# Side-chain replacements in a nanobody designed against a ribonuclease inhibitor-like protein

The target is a ribonuclease inhibitor-like protein from Percomorphaceae.

Target sequence: MEMKDLSVHQEIQEFLKSKNKSKKKLSEIHCSALAYTLQMSEEVLDQLDLDQYNTSREGKRRLIPAVRNCRKFRIPEPCGLSETHYEIVASALKSNPFHLTELDLRNNDIQYSSMEVLCSGLESPNCRLQTLRSEH

Starting nanobody, numbered sequentially: EVQLVESGGGLVQAGGSLRLSCAASGFTLSNSSATWYRQAPGKEREWVAAINRKGTIEYADSVKGRFTISRDNSKNTVYLQMNSLKPEDTAVYYCNVFYLGITGGMGMYWGQGTQVTVSS

Structure prediction before any mutation:
């Protein structure tokens, strides 16, 4: 991992402080940098709702790793998630320290194989998830 | 309507036994995993025992050898057989079930809890 561009990190910090995240367009690269920055700082957001972010579907997919850095994570519309993305979520459900209390996947068309991947995470003794929303 | 209802709690002398039941309605337990948790007054919720969708079972060290979890799909019920009970087992016991439906739905459900009190 290379951290040579301090201006990108500064832009991410300013974005995190903003009150209205939907107004500022984020490139896909900035979405990756945001997820990475949250992971490295170990900051925990109260909520990460992908619909709040003004970015492409690919940008939203690049935010998936931030699931371990929030208490509530919501994917309010389909982003074209693959089994690989659900593996990232399942890995977060197995993680220690555990921060996530609510996972909202409603209105996502989740393939059965991906549901089984999520199950492996939910079955972890480390999982402290309180609420799963997955109904249409 | 989906429900989990725990029962079987009560007052018992140390060394005694109780069997807790967690009965499901509105979905089938045949492709589910179930976890028993407990919470004593003033303490954090503690993971106790689990049975996954494949039937694999795990126990917390504090209950190994004394507690047995099982699932009876014909009765749509998960059980926790608690033997050799100690005062330290006093808590409200909660059933948590993760369900994965044949048609692709999934859900996570909690019961209301059942009180277990072990007198010395």

All structures and binding effects described here are computed, not measured.

1. With N52->R, G104->L and M108->Y, the modelled interaction gets stronger. In the binder's CDR3, Y108 gives up methionine's contacts with target Q130 and T131, but reaches L122 and hydrogen-bonds to the L129 backbone. Binder R52 lies against target E123 as asparagine did, while L104 finds no stable partner. The tyrosine is a plausible, though not isolated, source of the gain. This mutant becomes the baseline.

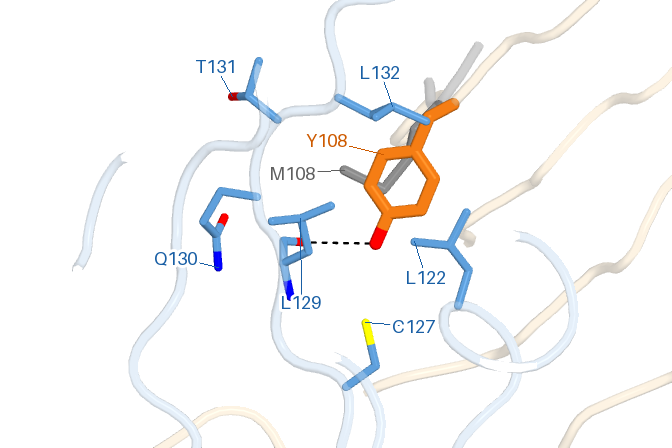
M108->Y near target L122 and L129, with the old side chain gray, the new one orange and target residues blue. Throughout, dashed lines are the polar contacts of just the one model drawn; the text goes by what most predictions agree on, which may be fewer bonds.

2. The mutant carrying N31->R, L100->F and Y108->F underperforms in silico. Binder position 31 has no steady partner either way. F100 keeps target Y112 and M115 but loses E116. F108 still covers the target's leucines, yet without a hydroxyl it loses the bond to L129, which may contribute.

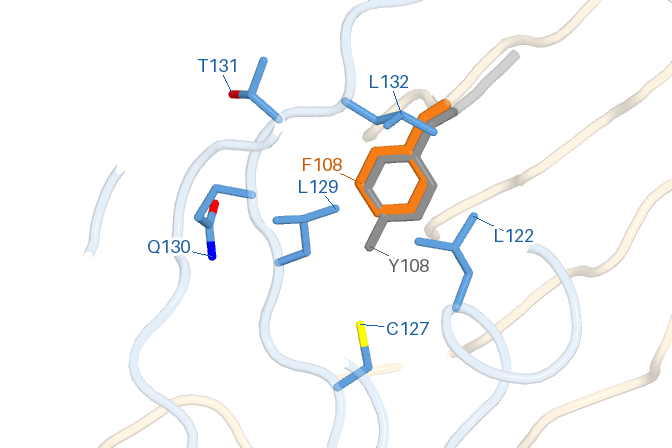
Y108->F beside target L122, L129 and L132.

3. F98->W, L100->V and M106->L leave predicted affinity about level. Binder W98 extends to target E123, and L106 trades target S134 packing for L122 while keeping its backbone hydrogen bond. The smaller V100 retains only target M115, and binder S33 lets go of E123. Gains and losses may cancel; the baseline stays.

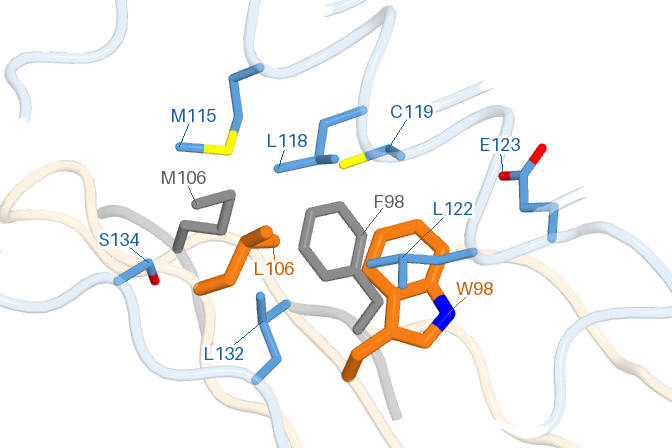
M106->L and F98->W among target L118, C119, L122 and E123.

4. Predicted affinity falls with S33->Q and R53->I. In CDR1, Q33 still touches target E123 but lacks serine's hydrogen bond. In CDR2, I53 exchanges a salt bridge with target E116 for packing against C119. Nonpolar contact apparently does not make up for the polar bonds lost along this acidic helix.

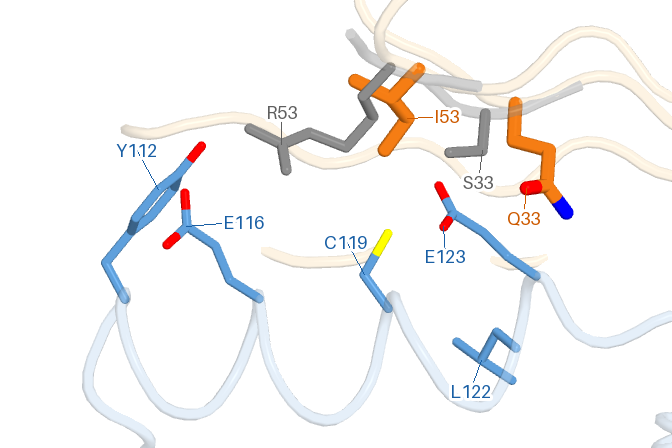
R53->I and S33->Q near target E116, C119 and E123.

5. Combining S33->I, L100->G and Y108->F is expected to give a much weaker binder. Glycine has no side chain to replace binder L100 across target Y112, M115 and E116, and merely grazes M115. Binder I33 adds contact with target C119, but neither it nor F108 can make its predecessor's hydrogen bond. The losses probably compound.

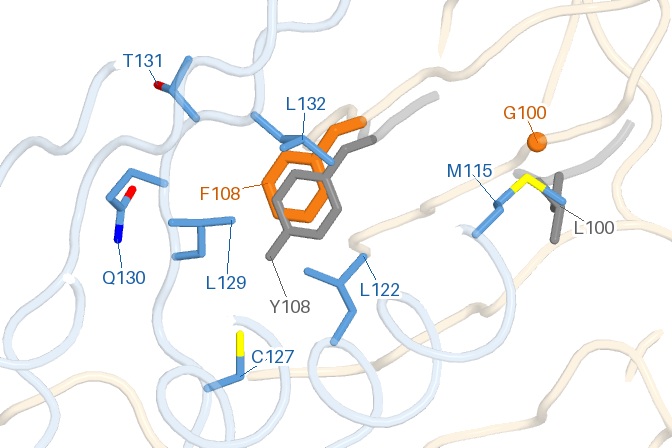
Y108->F and L100->G with target M115, L122 and L129.

6. For R53->K with Y108->R, predicted affinity is far lower. The model cannot place this mutant reliably, so its contacts are unknown. A positive charge at binder position 108 would plausibly suit the target's leucine patch poorly, but the lysine may share responsibility.

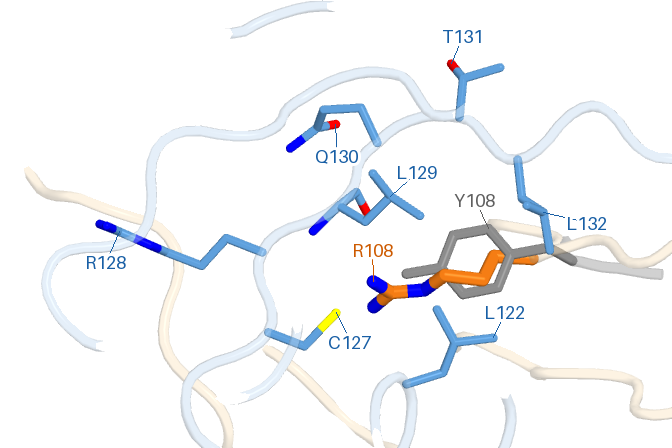
Y108->R, laid onto the baseline's pose, near target L122, R128 and L129.

7. The modelled interaction gets weaker after R52->Y and R53->T. Binder Y52 still rests on target E123, whereas the short T53 loses the E116 salt bridge and gains nothing. Both replacements also remove positive charge facing target glutamates.

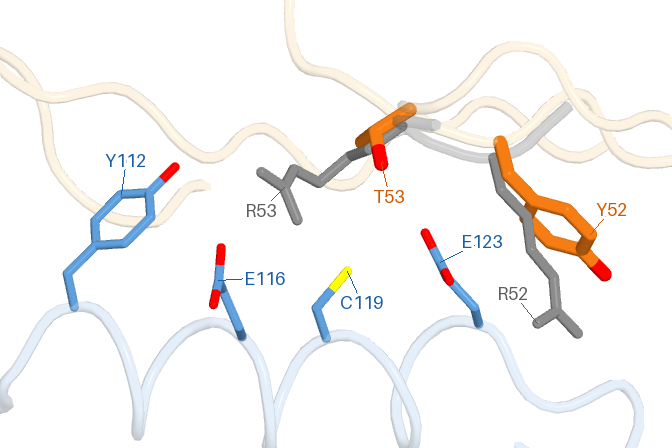
R53->T and R52->Y opposite target E116 and E123.

8. R53->K together with Y108->F underperforms severely in silico. Although lysine preserves the charge, binder K53 forms no salt bridge with target E116 and only brushes Y112. F108 again packs without bonding to target L129. The drop exceeds that of mutant 2, which also has F108, suggesting that charge alone is insufficient at position 53.

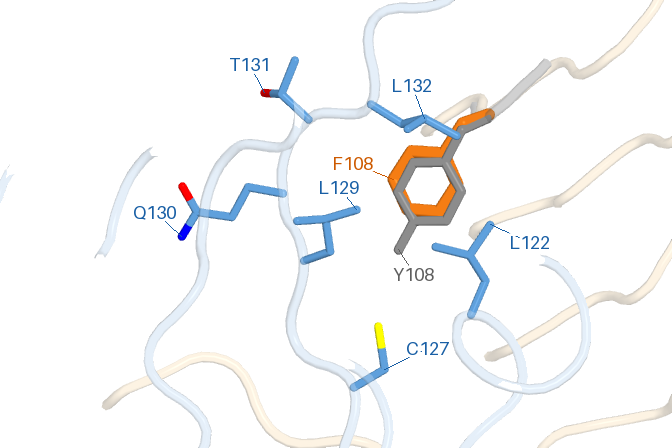
Y108->F against target L122, L129, T131 and L132.

9. Predicted affinity is lower with F98->L and Y108->S. Binder L98 keeps phenylalanine's partners, target C119 and L122, but S108 reaches only L132. Serine has a hydroxyl, though apparently not the length to bring it to the L129 backbone. Elsewhere, binder L100 gains target C119 and M106 loses M115.

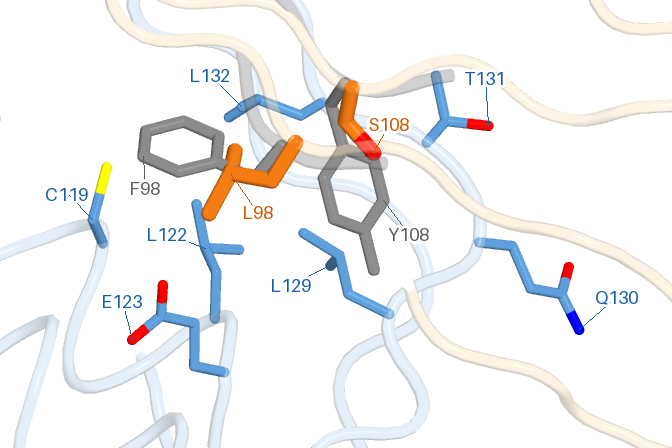
Y108->S and F98->L around target C119, L122 and L132.

10. The mutant with F98->W, M106->L and Y108->L is expected to be a weaker binder. Binder L108 touches target L129 and L132 but loses L122 and the hydrogen bond. W98 and L106 sit much as in the neutral mutant 3, although L106 misses target M115. That comparison points toward position 108, with the caveat that position 100 also differs.

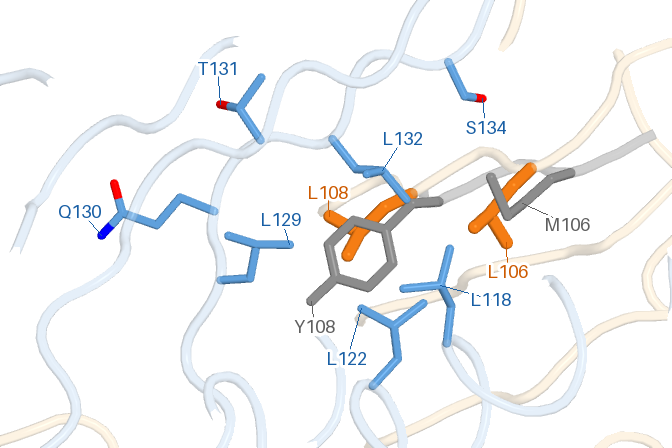
M106->L and Y108->L beside target L118, L122, L129 and L132.

11. With R52->N and R53->Q, predicted affinity falls sharply. Binder N52 scarcely reaches target E123, and Q53 loses E116 without finding another partner. These shorter, neutral amides seem to leave CDR2 detached from the helix, which a new contact between binder Y108 and target T131 does not offset.

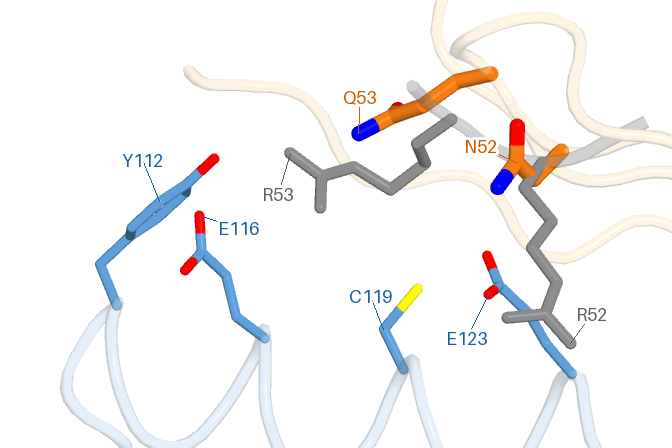
R53->Q and R52->N facing target E116 and E123.

12. R53->W, L100->I and M106->Y perform about as well as the baseline in silico and are not adopted. Binder W53 replaces the salt bridge with packing on target Y112, E116 and C119 and a backbone hydrogen bond to E123. I100 gains target C119 but loses Y112 and E116, while Y106 loses L118 and its bond to S134. The salt bridge thus appears replaceable, perhaps by a ring that lies along the helix.

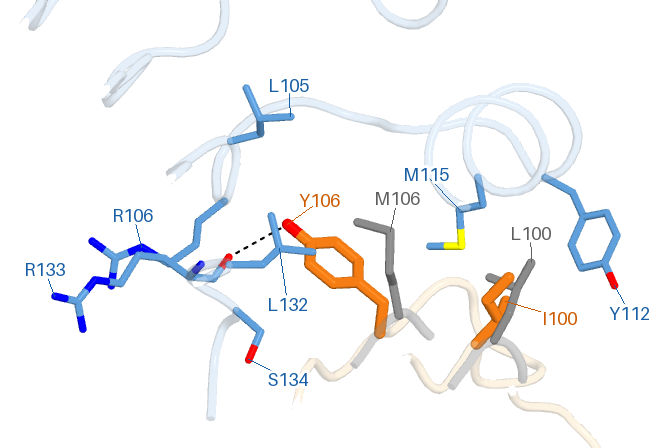
M106->Y and L100->I near target Y112, M115, L132 and S134.

13. The pairing of L100->K and Y108->A is expected to bind far more weakly. No dependable pose emerges from which to read contacts. Placing a charge beside target M115 while stripping the ring from the leucine patch plausibly disrupts both ends of the CDR3 contact surface.

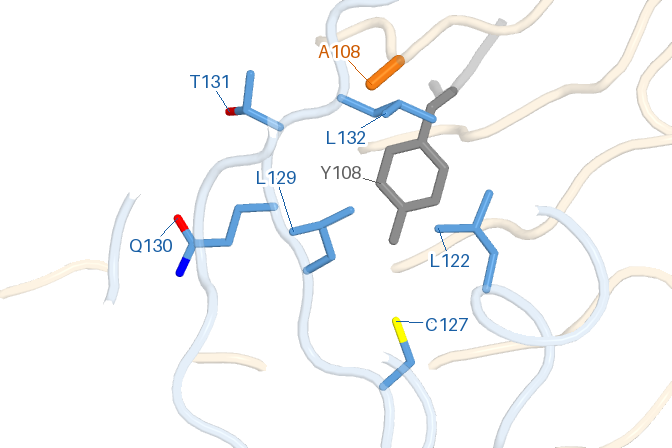
Y108->A near target L122, L129 and L132.

14. A34->P with Y108->F lowers predicted affinity. Binder position 34 stays out of steady contact, and R53 gains a backbone hydrogen bond to target E123. F108 keeps all of tyrosine's packing partners but not its bond to target L129. This implicates the hydroxyl, although proline could also strain the binder's backbone.

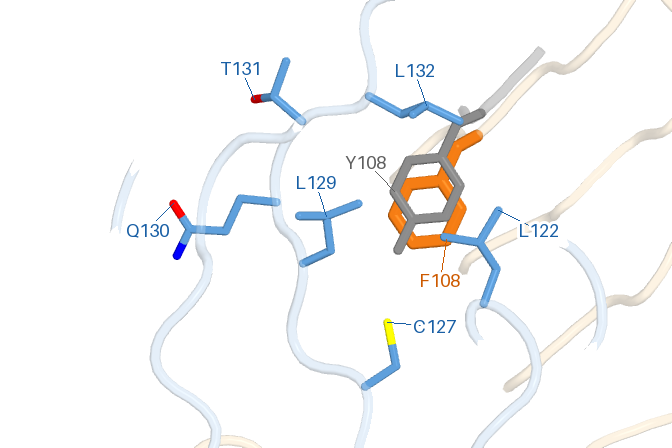
Y108->F among target L122, L129 and L132.

15. The modelled interaction weakens with F98->L and Y108->Q. Binder L98 holds target C119 and L122 and adds E123, while L100 picks up C119. Q108, like serine earlier, retains only target L132. A polar group without the ring seems unable to stand in for tyrosine.

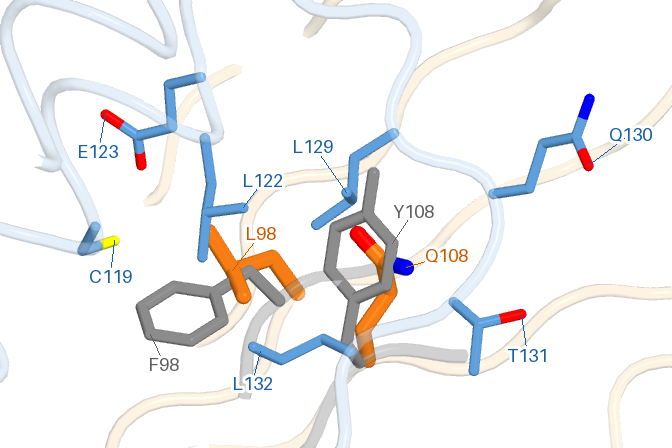
Y108->Q and F98->L with target C119, L122, E123 and L132.

16. F98->W plus Y108->F underperforms in silico. Binder W98 adds target E123 and F108 adds T131, but the L129 hydrogen bond disappears. Binder S33 also stops packing on target E123 and M106 on L118, while L100 gains C119. Extra aromatic contact does not appear to compensate.

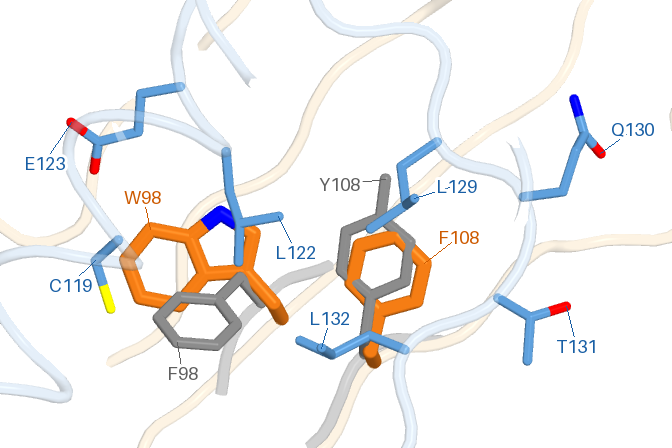
Y108->F and F98->W near target L122, E123, L129 and T131.

17. Predicted affinity rises with N31->G and M106->L. Binder L106 trades packing on target M115 and S134 for L122, keeping L118, L132 and its backbone bond to S134. Position 31 has no steady contact before or after, while binder F98 gains target E123 and S33 loses it. Leucine may fit this hydrophobic surface well, but the contacts do not clearly explain the gain. Both replacements enter the baseline.

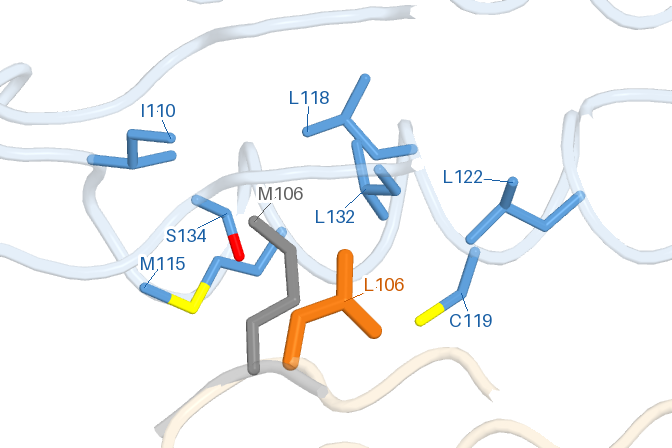
M106->L among target M115, L118, L122, L132 and S134.

18. The mutant with R53->H and F98->I outperforms the updated baseline in silico. Binder H53 gives up the target E116 salt bridge, keeps C119 and forms a backbone hydrogen bond to E123, recalling W53. I98 preserves phenylalanine's partners. Binder S33 regains target E123 and L106 swaps L122 for M115, while framework Y37 and W110 lose bonds to the target's C127 and L129 backbone. The smaller side chains may seat better on the helix, though neither is tested alone. Both are retained.

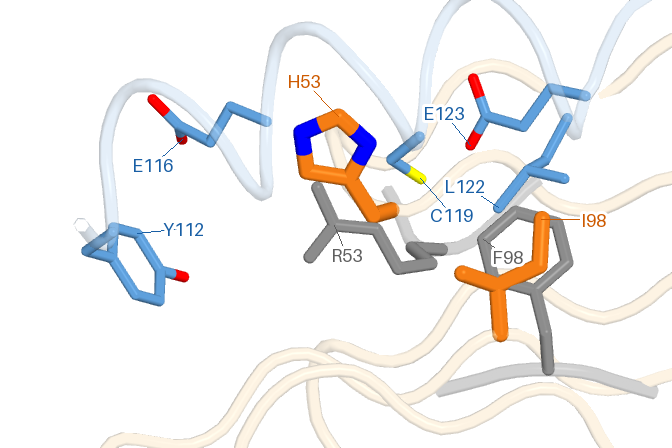
R53->H and F98->I along target E116, C119, L122 and E123.

Mutant 18 is the best design overall, with a confidently modelled interface and a predicted affinity far above that of the start. It carries N31->G, N52->R, R53->H, F98->I, G104->L, M106->L and M108->Y.

Final sequence: EVQLVESGGGLVQAGGSLRLSCAASGFTLSGSSATWYRQAPGKEREWVAAIRHKGTIEYADSVKGRFTISRDNSKNTVYLQMNSLKPEDTAVYYCNVIYLGITLGLGYYWGQGTQVTVSS

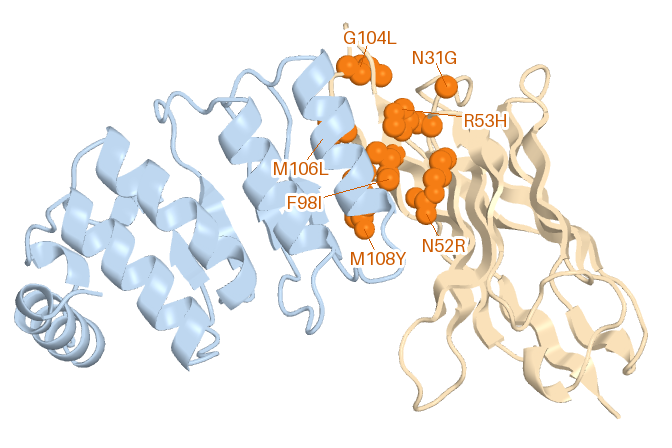
The final complex, with the target pale blue, the binder pale orange and side chains that differ from the start as orange spheres.

The predictions favor a binder that covers the target's hydrophobic surface from M115 to L132 and bonds to the polar groups at its edges. Tyrosine is preferred at binder position 108, where it packs on target L122, L129 and L132 and bonds to the L129 backbone. Hydrophobic residues suit the rest of the CDR3 surface: I98 on target C119 and L122, L100 across Y112 to C119, and L106 on M115, L118 and L132.

Around target E123, the favored arrangement is a small hydrogen-bonding serine at binder position 33, a salt-bridging arginine at 52, and histidine at 53, where arginine and tryptophan also appear workable. The framework completes the interface, with binder R45, W47 and W110 meeting the target loop between P125 and Q130.

The predictions argue against replacing Y108, putting glycine or lysine at 100, or putting lysine, glutamine, threonine or isoleucine at 53. Because every mutant combines replacements, these preferences are inferred from recurring patterns.